# Side-chain changes in a nanobody against a bacterial cupin

A glutamate set among aromatic side chains distinguished this site on the target, a bacterial cupin type-2 domain-containing protein. The binder was a 116-residue nanobody (VHH). All structures and outcomes here were computed, not measured.

Target sequence: MHLETKNALDTLKLSRAPFAVLFEHGSLSVEIYKPVGEDLQQPHSRDEAYIVISGHGMFNNGGTQHPFVAGDFMFVAAGTEHRFETFSDDFSTWVLFYGPEGGENASH

Starting nanobody: QLQLVESGGGLVQAGGSMRLSCAASGTTFYMVVGWHRQAPGKQRELVAKIGVFFTYYDDSVKGRFTISRDNTKNTVYLQMNSLKVEDTAVYYCAAKPSNLYPYAYWGQGTQVTVSS

Predicted starting complex, target first:
């Protein structure tokens, strides 16, 4: 499986939503996310990662805020409150969900 | 609100074939659409799902069932071949837009009964 970023973003434009699920295999789910205005997502039951495609802003992860730029990797453990507090108009990101409900418990 | 209506269920002899349809009131092309089933006394289980760039089949139906879609009719199909008595269940269609907002739209179900 190989999905070019341009094709992923084009698919997102057609979804009528700020997100689209592009690929799943086993526990892995791969989405593309481009919020407009506000990031209104809720805590998720699985571990997730962001890989920033474009843009910049401020990411809040469990109450800790950090600036981000394109190419950055951010990990969010299952159930953690998180939000893109601010983001540029061109912000877009890969979102990967994986593993069991409740997250992975230290290799067990 | 997106509505899903299943059809095509009924009675079929073991070894037979049947095609289920899931008609949607709007486009589901960019969602994950799945067929689930629930046999009496059992939990609902995923049978197959289809997304933009992928399909999935439960091991119990691989090689026998095929999921497909017709985007011009907003319809997802489940072709069921080589049916077994253990395939007897109510079959439900579900559409899931994203894991970021984890909810799904469900149909009301269609009964499939496989007689020996």
């Amino acid at each position: 499986m190989h999905l070019e970023t341009k094709n992923a973003l084009d698919t997102l434009k057609l979804s009528r939503a700020p997100f689209a699920v592009l690929f799943e295999h086993g526990s892995l789910s791969v989405e593309i996310y481009k919020p407009v205005g506000e990031d209104l997502q809720q805590p998720h039951s699985r571990d997730e990662a962001y890989i920033v495609i474009s843009g910049h802003g401020m990411f809040n992860n469990g109450g800790t805020q950090h600036p981000f730029v394109a190419g950055d990797f951010m990990f969010v453990a299952a159930g953690t409150e998180h939000r893109f507090e601010t983001f540029s108009d061109d912000f877009s990101t890969w979102v990967l969900f994986y593993g069991p409900e409740g997250g992975e418990n230290a290799s067990h | 609100q997106l509505q899903l209506v299943e059809s095509g269920g009924g009675l079929v002899q073991a070894g037979g074939s049947m095609r289920l349809s899931c008609a949607a009131s709007g486009t589901t092309f960019y969602m994950v659409v799945g067929w689930h089933r629930q046999a009496p006394g059992k939990q609902r289980e995923l049978v197959a799902k289809i997304g933009v760039f992928f399909t999935y089949y439960d091991d119990s139906v691989k090689g026998r069932f095929t999921i497909s879609r017709d985007n011009t009719k907003n319809t997802v199909y489940l072709q069921m071949n080589s049916l077994k008595v253990e395939d007897t269940a109510v079959y439900y269609c579900a559409a899931k837009p994203s894991n970021l907002y984890p909810y799904a739209y469900w149909g009301q179900g269609t009964q499939v009964t496989v007689s020996s």

Numbering runs sequentially along each chain, not by an antibody scheme. At the start, the glutamate, target Glu31, formed hydrogen bonds with Ser98 and Asn99 of the binder's CDR3 loop. CDR2 lay along target Leu22 to Glu24, and CDR1 reached target Ser15 and Val21. Each variant was made from the incumbent, the best design up to that point.

1. With Phe53 to Trp in CDR2 and Leu100 to Gln in CDR3, the binder's predicted hold loosened greatly. Phe53 had rested against target Met1, Leu3 and Leu22, and Leu100 against target Phe19, Tyr33, His44 and Phe97. The variant could not be placed reliably, so the effects of a larger ring and a new polar group remained unresolved. The starting design stayed.

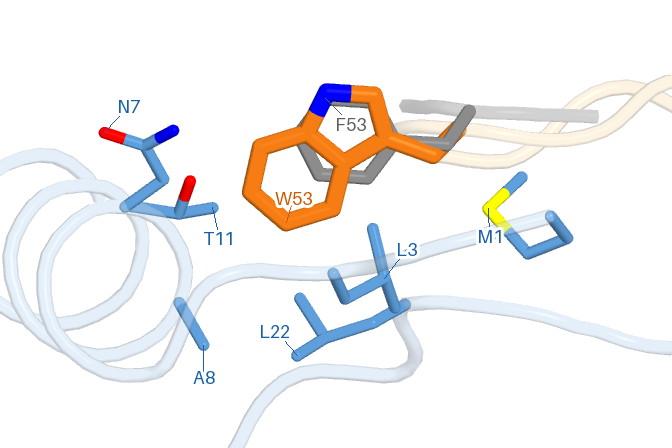
Binder Phe53 to Trp near target Met1, Leu3 and Leu22, with the old side chain gray, the new one orange and target residues blue. Throughout, dashed lines are the polar contacts of just the one model drawn; the discussion ignores those that don't recur across predictions.

2. It would seem that Ser98 to Arg left predicted affinity far lower, and it was dropped. The serine had touched target Phe19 while hydrogen bonding to Glu31. No dependable complex emerged, but arginine was plausibly too long for this space, despite a charge complementary to the glutamate.

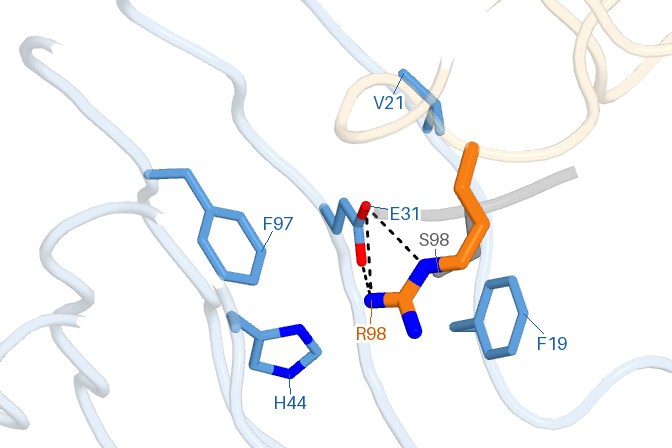
Binder Ser98 to Arg near target Phe19 and Glu31.

3. Relative to the incumbent, Asn99 to Trp with Tyr101 to Thr sharply weakened the modelled association. Asn99 had hydrogen bonded to target Ser29 and Glu31, and Tyr101 had leaned on target Phe19. Losing either the amide or the tyrosine ring could have hurt, though the new arrangement was uncertain. Neither change was kept.

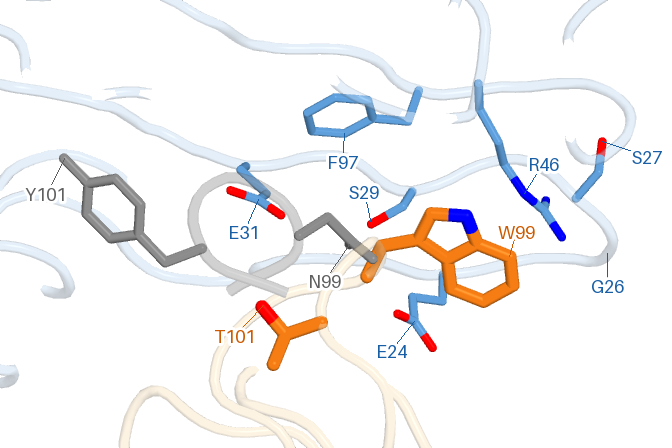
Binder Asn99 to Trp and Tyr101 to Thr, with target Ser29, Glu31 and Phe97.

4. In the computed complex, Val32 to Tyr in CDR1 with Ser98 to Thr reduced affinity, and both were discarded. Val32 had met target Val21, and Ser98 target Phe19 and Glu31. Threonine preserves a hydroxyl, but both changes add bulk. Without a trustworthy structure, crowding remained only a possibility.

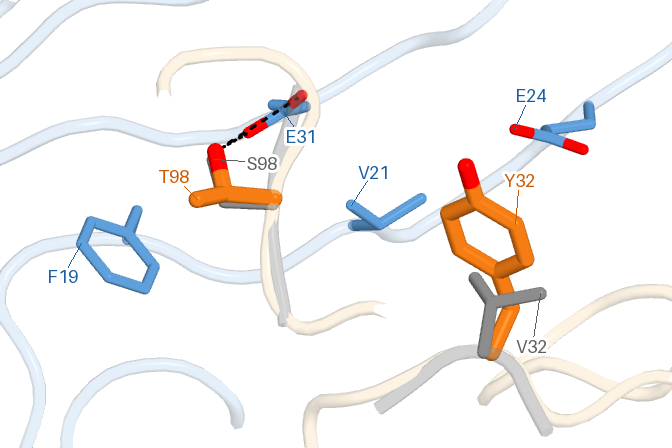
Binder Ser98 to Thr and Val32 to Tyr, with target Phe19, Val21 and Glu31.

5. Tyr30 to His in CDR1 with Phe53 to Tyr brought a predicted gain in binding and became the incumbent. Where Tyr30 had touched only target Ser15, histidine also reached Ala17, Phe19 and Ala20, and its backbone bonded to that of Val21. Tyr53 kept the old ring's packing and added a main-chain hydrogen bond with target Leu22. Binder Val52 also gained target Leu22, while binder Pro97 replaced Leu100 against target Phe19. The loops seemed to sit closer to the target strand, though neither change could be credited alone.

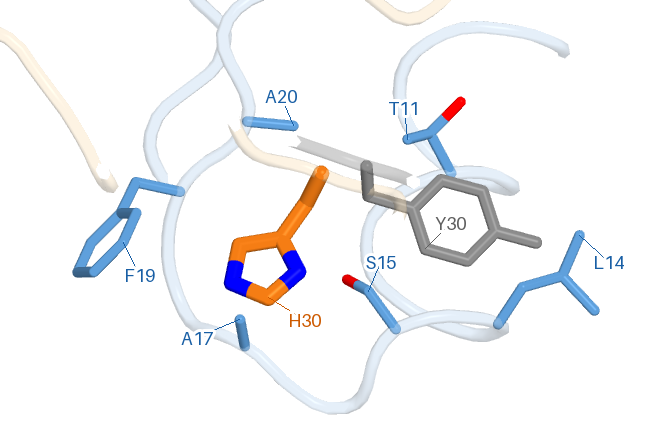
Binder Tyr30 to His near target Ser15, Ala17, Phe19 and Ala20.

6. If Leu100 was changed to Ser, binding was expected to be comparable, so leucine stayed. In the incumbent it lay among target Tyr33, Gln41, His44, Val95 and Phe97. Serine instead touched target Phe19 and hydrogen bonded to Gln41, which may have offset the lost nonpolar packing.

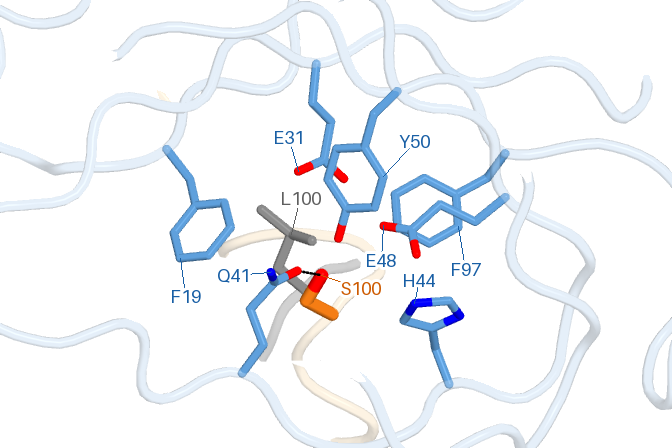
Binder Leu100 to Ser near target Phe19, Gln41, His44 and Phe97.

7. With His30 to Thr and Ser98 to Tyr, the modelled grip slackened severely, and the incumbent stood. The changes removed the ring lying along target Ser15 to Ala20 and put a large one at the position facing target Glu31. No credible bound arrangement resulted, but the loss again suggested limited room at binder position 98.

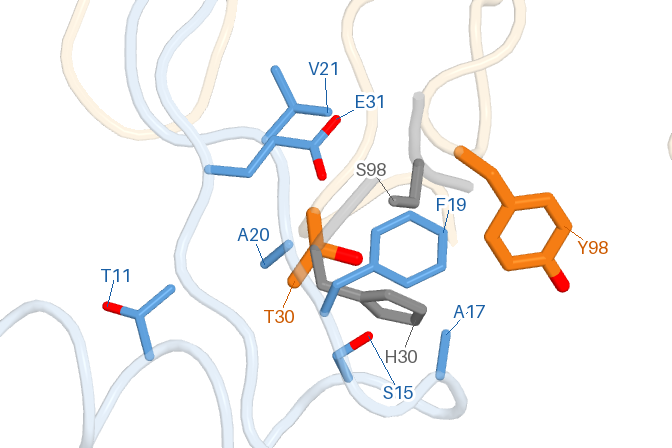
Binder His30 to Thr and Ser98 to Tyr, with target Ser15, Phe19 and Glu31.

8. Phe29 to Arg in CDR1 with Ser98 to Lys appeared to leave computed affinity much lower. Position 29 shifted from target Thr11 and Leu14 to Leu14 and Ser15. Lys98 still touched target Phe19 but lacked serine's hydrogen bond to Glu31, a plausible cost. A new salt bridge from binder Lys96 to target Glu24 did not rescue the variant, which was dropped.

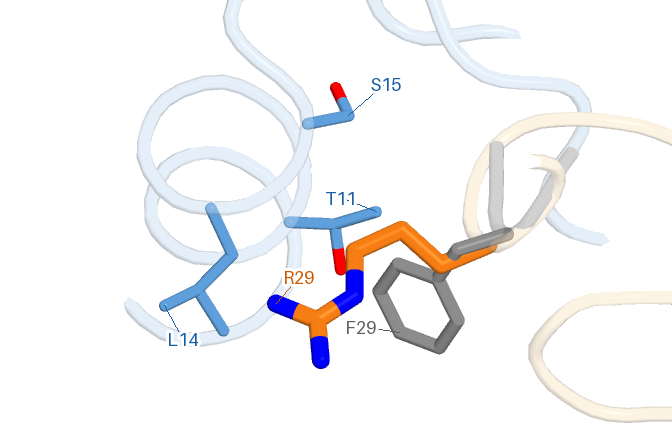
Binder Phe29 to Arg near target Thr11, Leu14 and Ser15.

9. Compared with the incumbent, Phe54 to Tyr in CDR2 greatly weakened the predicted association, so phenylalanine remained. Its ring had lain across target Leu22, Phe23 and Glu24. Tyrosine adds only a hydroxyl, which perhaps lacked room or a bonding partner, but the modelled complex was too uncertain to tell.

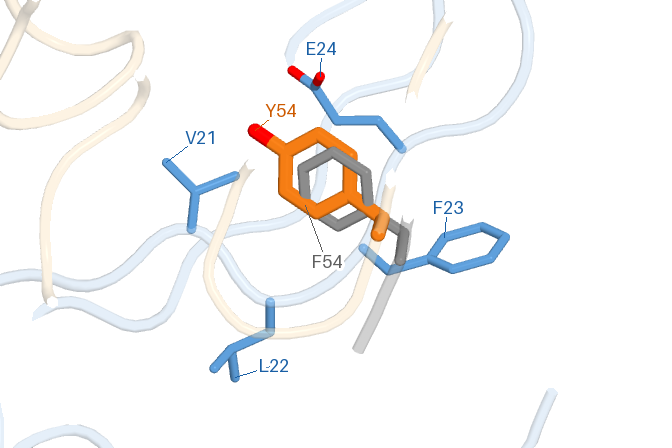
Binder Phe54 to Tyr near target Leu22, Phe23 and Glu24.

10. For the modelled complex, Val52 to Tyr with Phe54 to Ile was strongly affinity-reducing and was set aside. Val52 had fitted against target Thr11 and Leu22, near the surface covered by binder Phe54. The variant found no reliable placement. Extra bulk at 52 or loss of the flat ring at 54 could have been responsible.

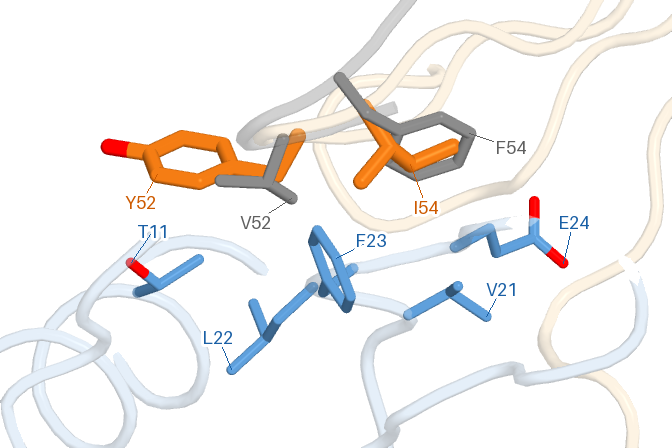
Binder Phe54 to Ile and Val52 to Tyr, with target Thr11, Leu22 and Phe23.

11. The predicted consequence of Val52 to Pro was a loss in binding, and valine was retained. Proline kept the contact with target Leu22 but not Thr11, and binder His30 and Leu100 parted from target Phe19 and Gln41, respectively. Its constrained backbone may have shifted how the loops sat.

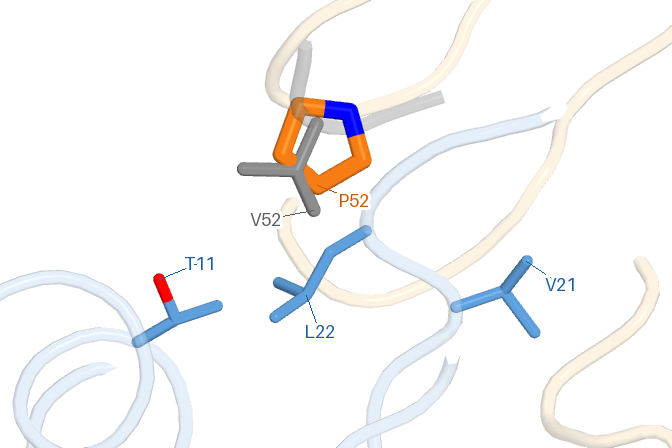
Binder Val52 to Pro near target Thr11, Val21 and Leu22.

12. If Phe29 to Tyr and Ala104 to Thr were made together, binding was expected to be better, and both were carried forward. Tyr29 touched target Thr11, whereas phenylalanine had also reached Leu14. Binder position 104, in CDR3, made no consistent target contact before or after. The contacts did not explain the gain.

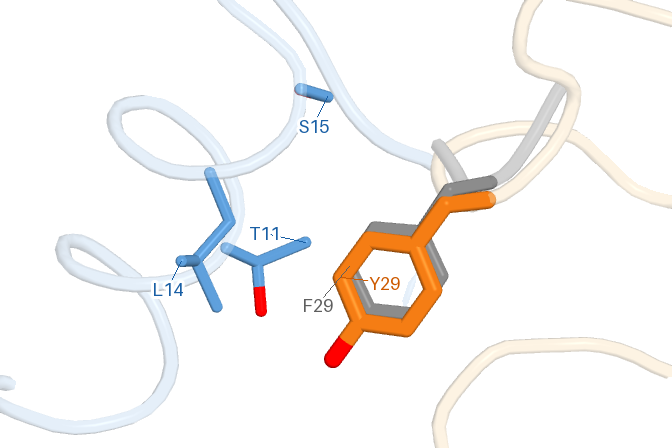
Binder Phe29 to Tyr near target Thr11, Leu14 and Ser15.

13. With Lys96 to Arg in CDR3, the predicted hold tightened, giving a new incumbent. Lysine had lacked a steady partner, whereas arginine formed a salt bridge with target Glu24. Its longer reach and broad charged group probably suited that carboxylate. Binder Tyr101 also gained a hydrogen bond to the backbone of target Leu40.

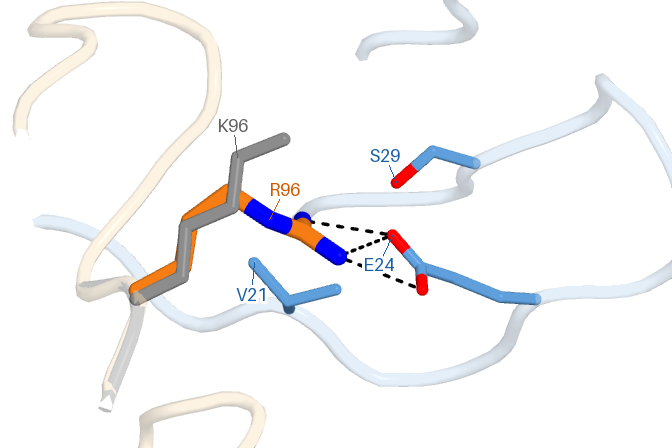
Binder Lys96 to Arg near target Val21, Glu24 and Ser29.

14. Leu100 to Ser with Pro102 to Ser seemed to leave modelled affinity far lower, and neither was kept. Leucine had by then nestled among target Tyr33, Tyr50, Val95 and Phe97, but Ser100 only grazed target Ser45, Arg46 and Glu101. Position 102 lost its faint contact with target His44, and binder Asn99 lost hydrogen bonds to target Ser29 and Glu31. Since Ser100 alone had been tolerated in an earlier incumbent, losing proline's rigidity may have helped displace the loop.

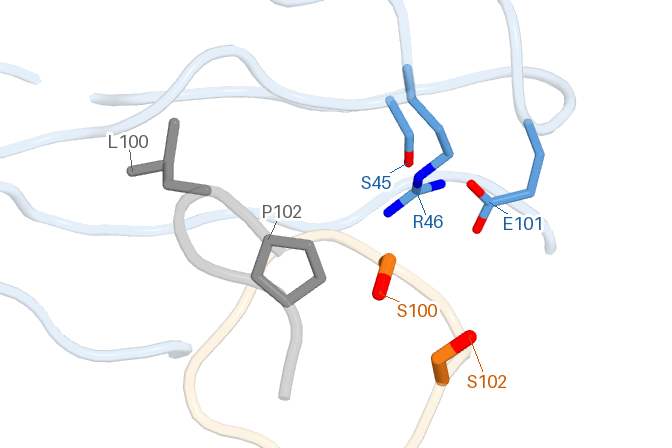
Binder Leu100 to Ser and Pro102 to Ser near target Ser45, Arg46 and Glu101, with the old binder overlaid on the new pose.

15. Against the incumbent, Leu100 to Ile with Tyr101 to Asp severely weakened the computed association and was rejected. Tyr101 had contacted target Phe19, Tyr33, Leu40 and Gln41, combining packing with hydrogen bonds. Aspartate made no lasting contact, and Ile100 reached only target His44 and Phe97. Losing the tyrosine probably mattered, although no variant isolated it.

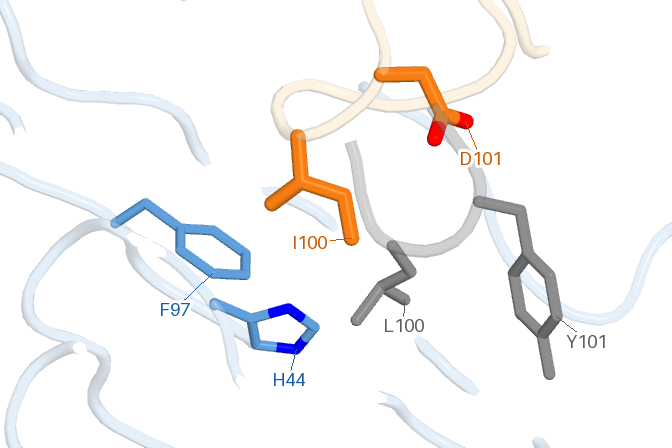
Binder Leu100 to Ile and Tyr101 to Asp, with target His44 and Phe97 and the old binder overlaid on the new pose.

16. In the predicted complex, Val32 to Ser with Asn99 to Pro greatly reduced affinity, leaving the incumbent in place. Ser32 traded packing against target Val21 for a hydrogen bond to Glu24. Pro99 still touched target Glu31 and Phe97 and gained a backbone bond to His44. However, it has neither a side-chain amide nor a backbone NH, and the hydrogen bonds to target Ser29 and Glu31 vanished, a likely contributor.

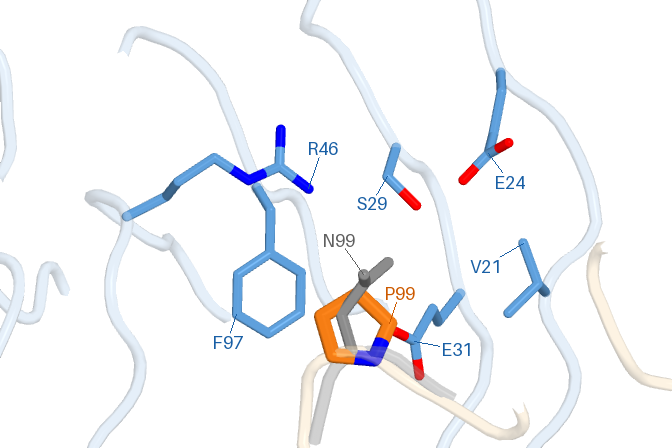
Binder Asn99 to Pro near target Ser29, Glu31 and Phe97.

17. Thr27 to Arg with His30 to Trp, both in CDR1, brought a predicted loss in binding and was not adopted. Thr27 had just brushed target Ser15, while arginine approached target Arg16, where like charges may have repelled. Trp30 kept most of histidine's contacts but missed target Phe19, and binder Tyr29 lost target Thr11.

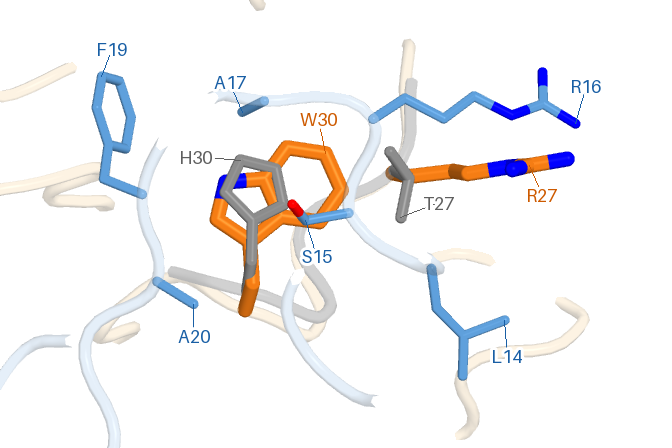
Binder His30 to Trp and Thr27 to Arg, with target Ser15, Arg16 and Phe19.

18. If Asn99 was changed to Ser, binding was expected to be much poorer, so asparagine stayed. Serine preserved the hydrogen bonds to target Ser29 and Glu31 but no longer touched Phe97, and binder Leu100 lost target Tyr33 and Val95. Hydrogen bonding alone was apparently insufficient without the size to fill the space.

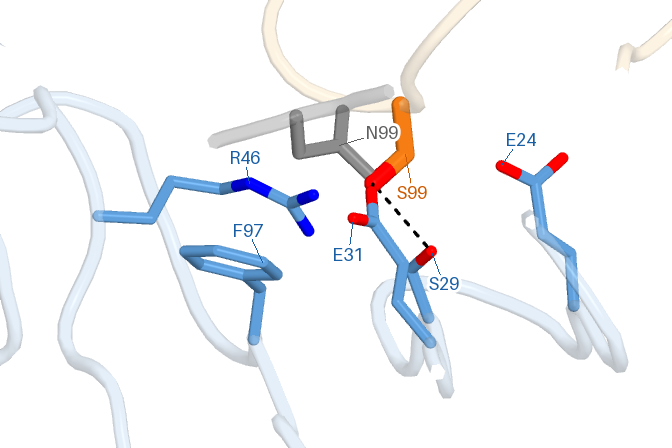
Binder Asn99 to Ser near target Ser29, Glu31 and Phe97.

The best design overall was variant 13, carrying Phe29 to Tyr, Tyr30 to His, Phe53 to Tyr, Lys96 to Arg and Ala104 to Thr. Its predicted binding was far better than the start's, with moderate confidence in the modelled interface.

Final nanobody: QLQLVESGGGLVQAGGSMRLSCAASGTTYHMVVGWHRQAPGKQRELVAKIGVYFTYYDDSVKGRFTISRDNTKNTVYLQMNSLKVEDTAVYYCAARPSNLYPYTYWGQGTQVTVSS

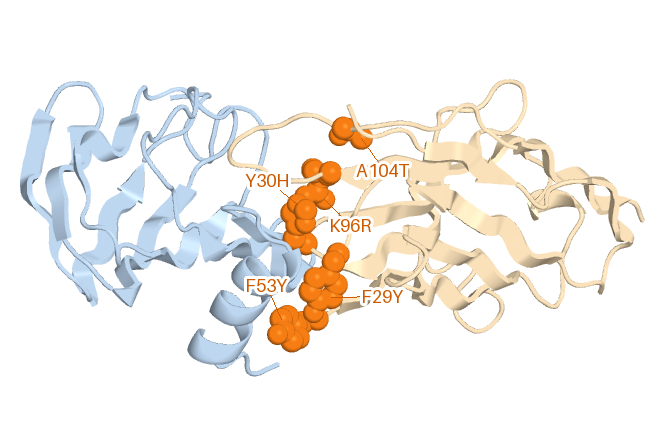
The final complex, with the target pale blue, the binder pale orange and side chains that differ from the start as orange spheres.

Against this target, the predictions favored a CDR3 fitted closely around target Glu31, with a small Ser98 and an Asn99 that both hydrogen bonded and packed against target Phe97. They favored Arg96 opposite target Glu24, which also paired with binder Lys49. Tyr101 and Pro102 appeared worth keeping, though each was changed only alongside another residue. Leu100 occupied a largely aromatic pocket, yet serine was tolerated there in one setting.

Along the target strand from Val21 to Glu24, the predictions favored compact valines at binder positions 32 and 52 and an unsubstituted phenyl ring at 54. His30 and Tyr53, both bonded to that strand through their backbones, were favored as a pair, as were Tyr29 and Thr104 for less evident reasons. The predictions disfavored larger residues at binder position 98, replacement of Asn99, a hydroxyl on Phe54, proline at 52 and, more tentatively, positive charge near target Arg16.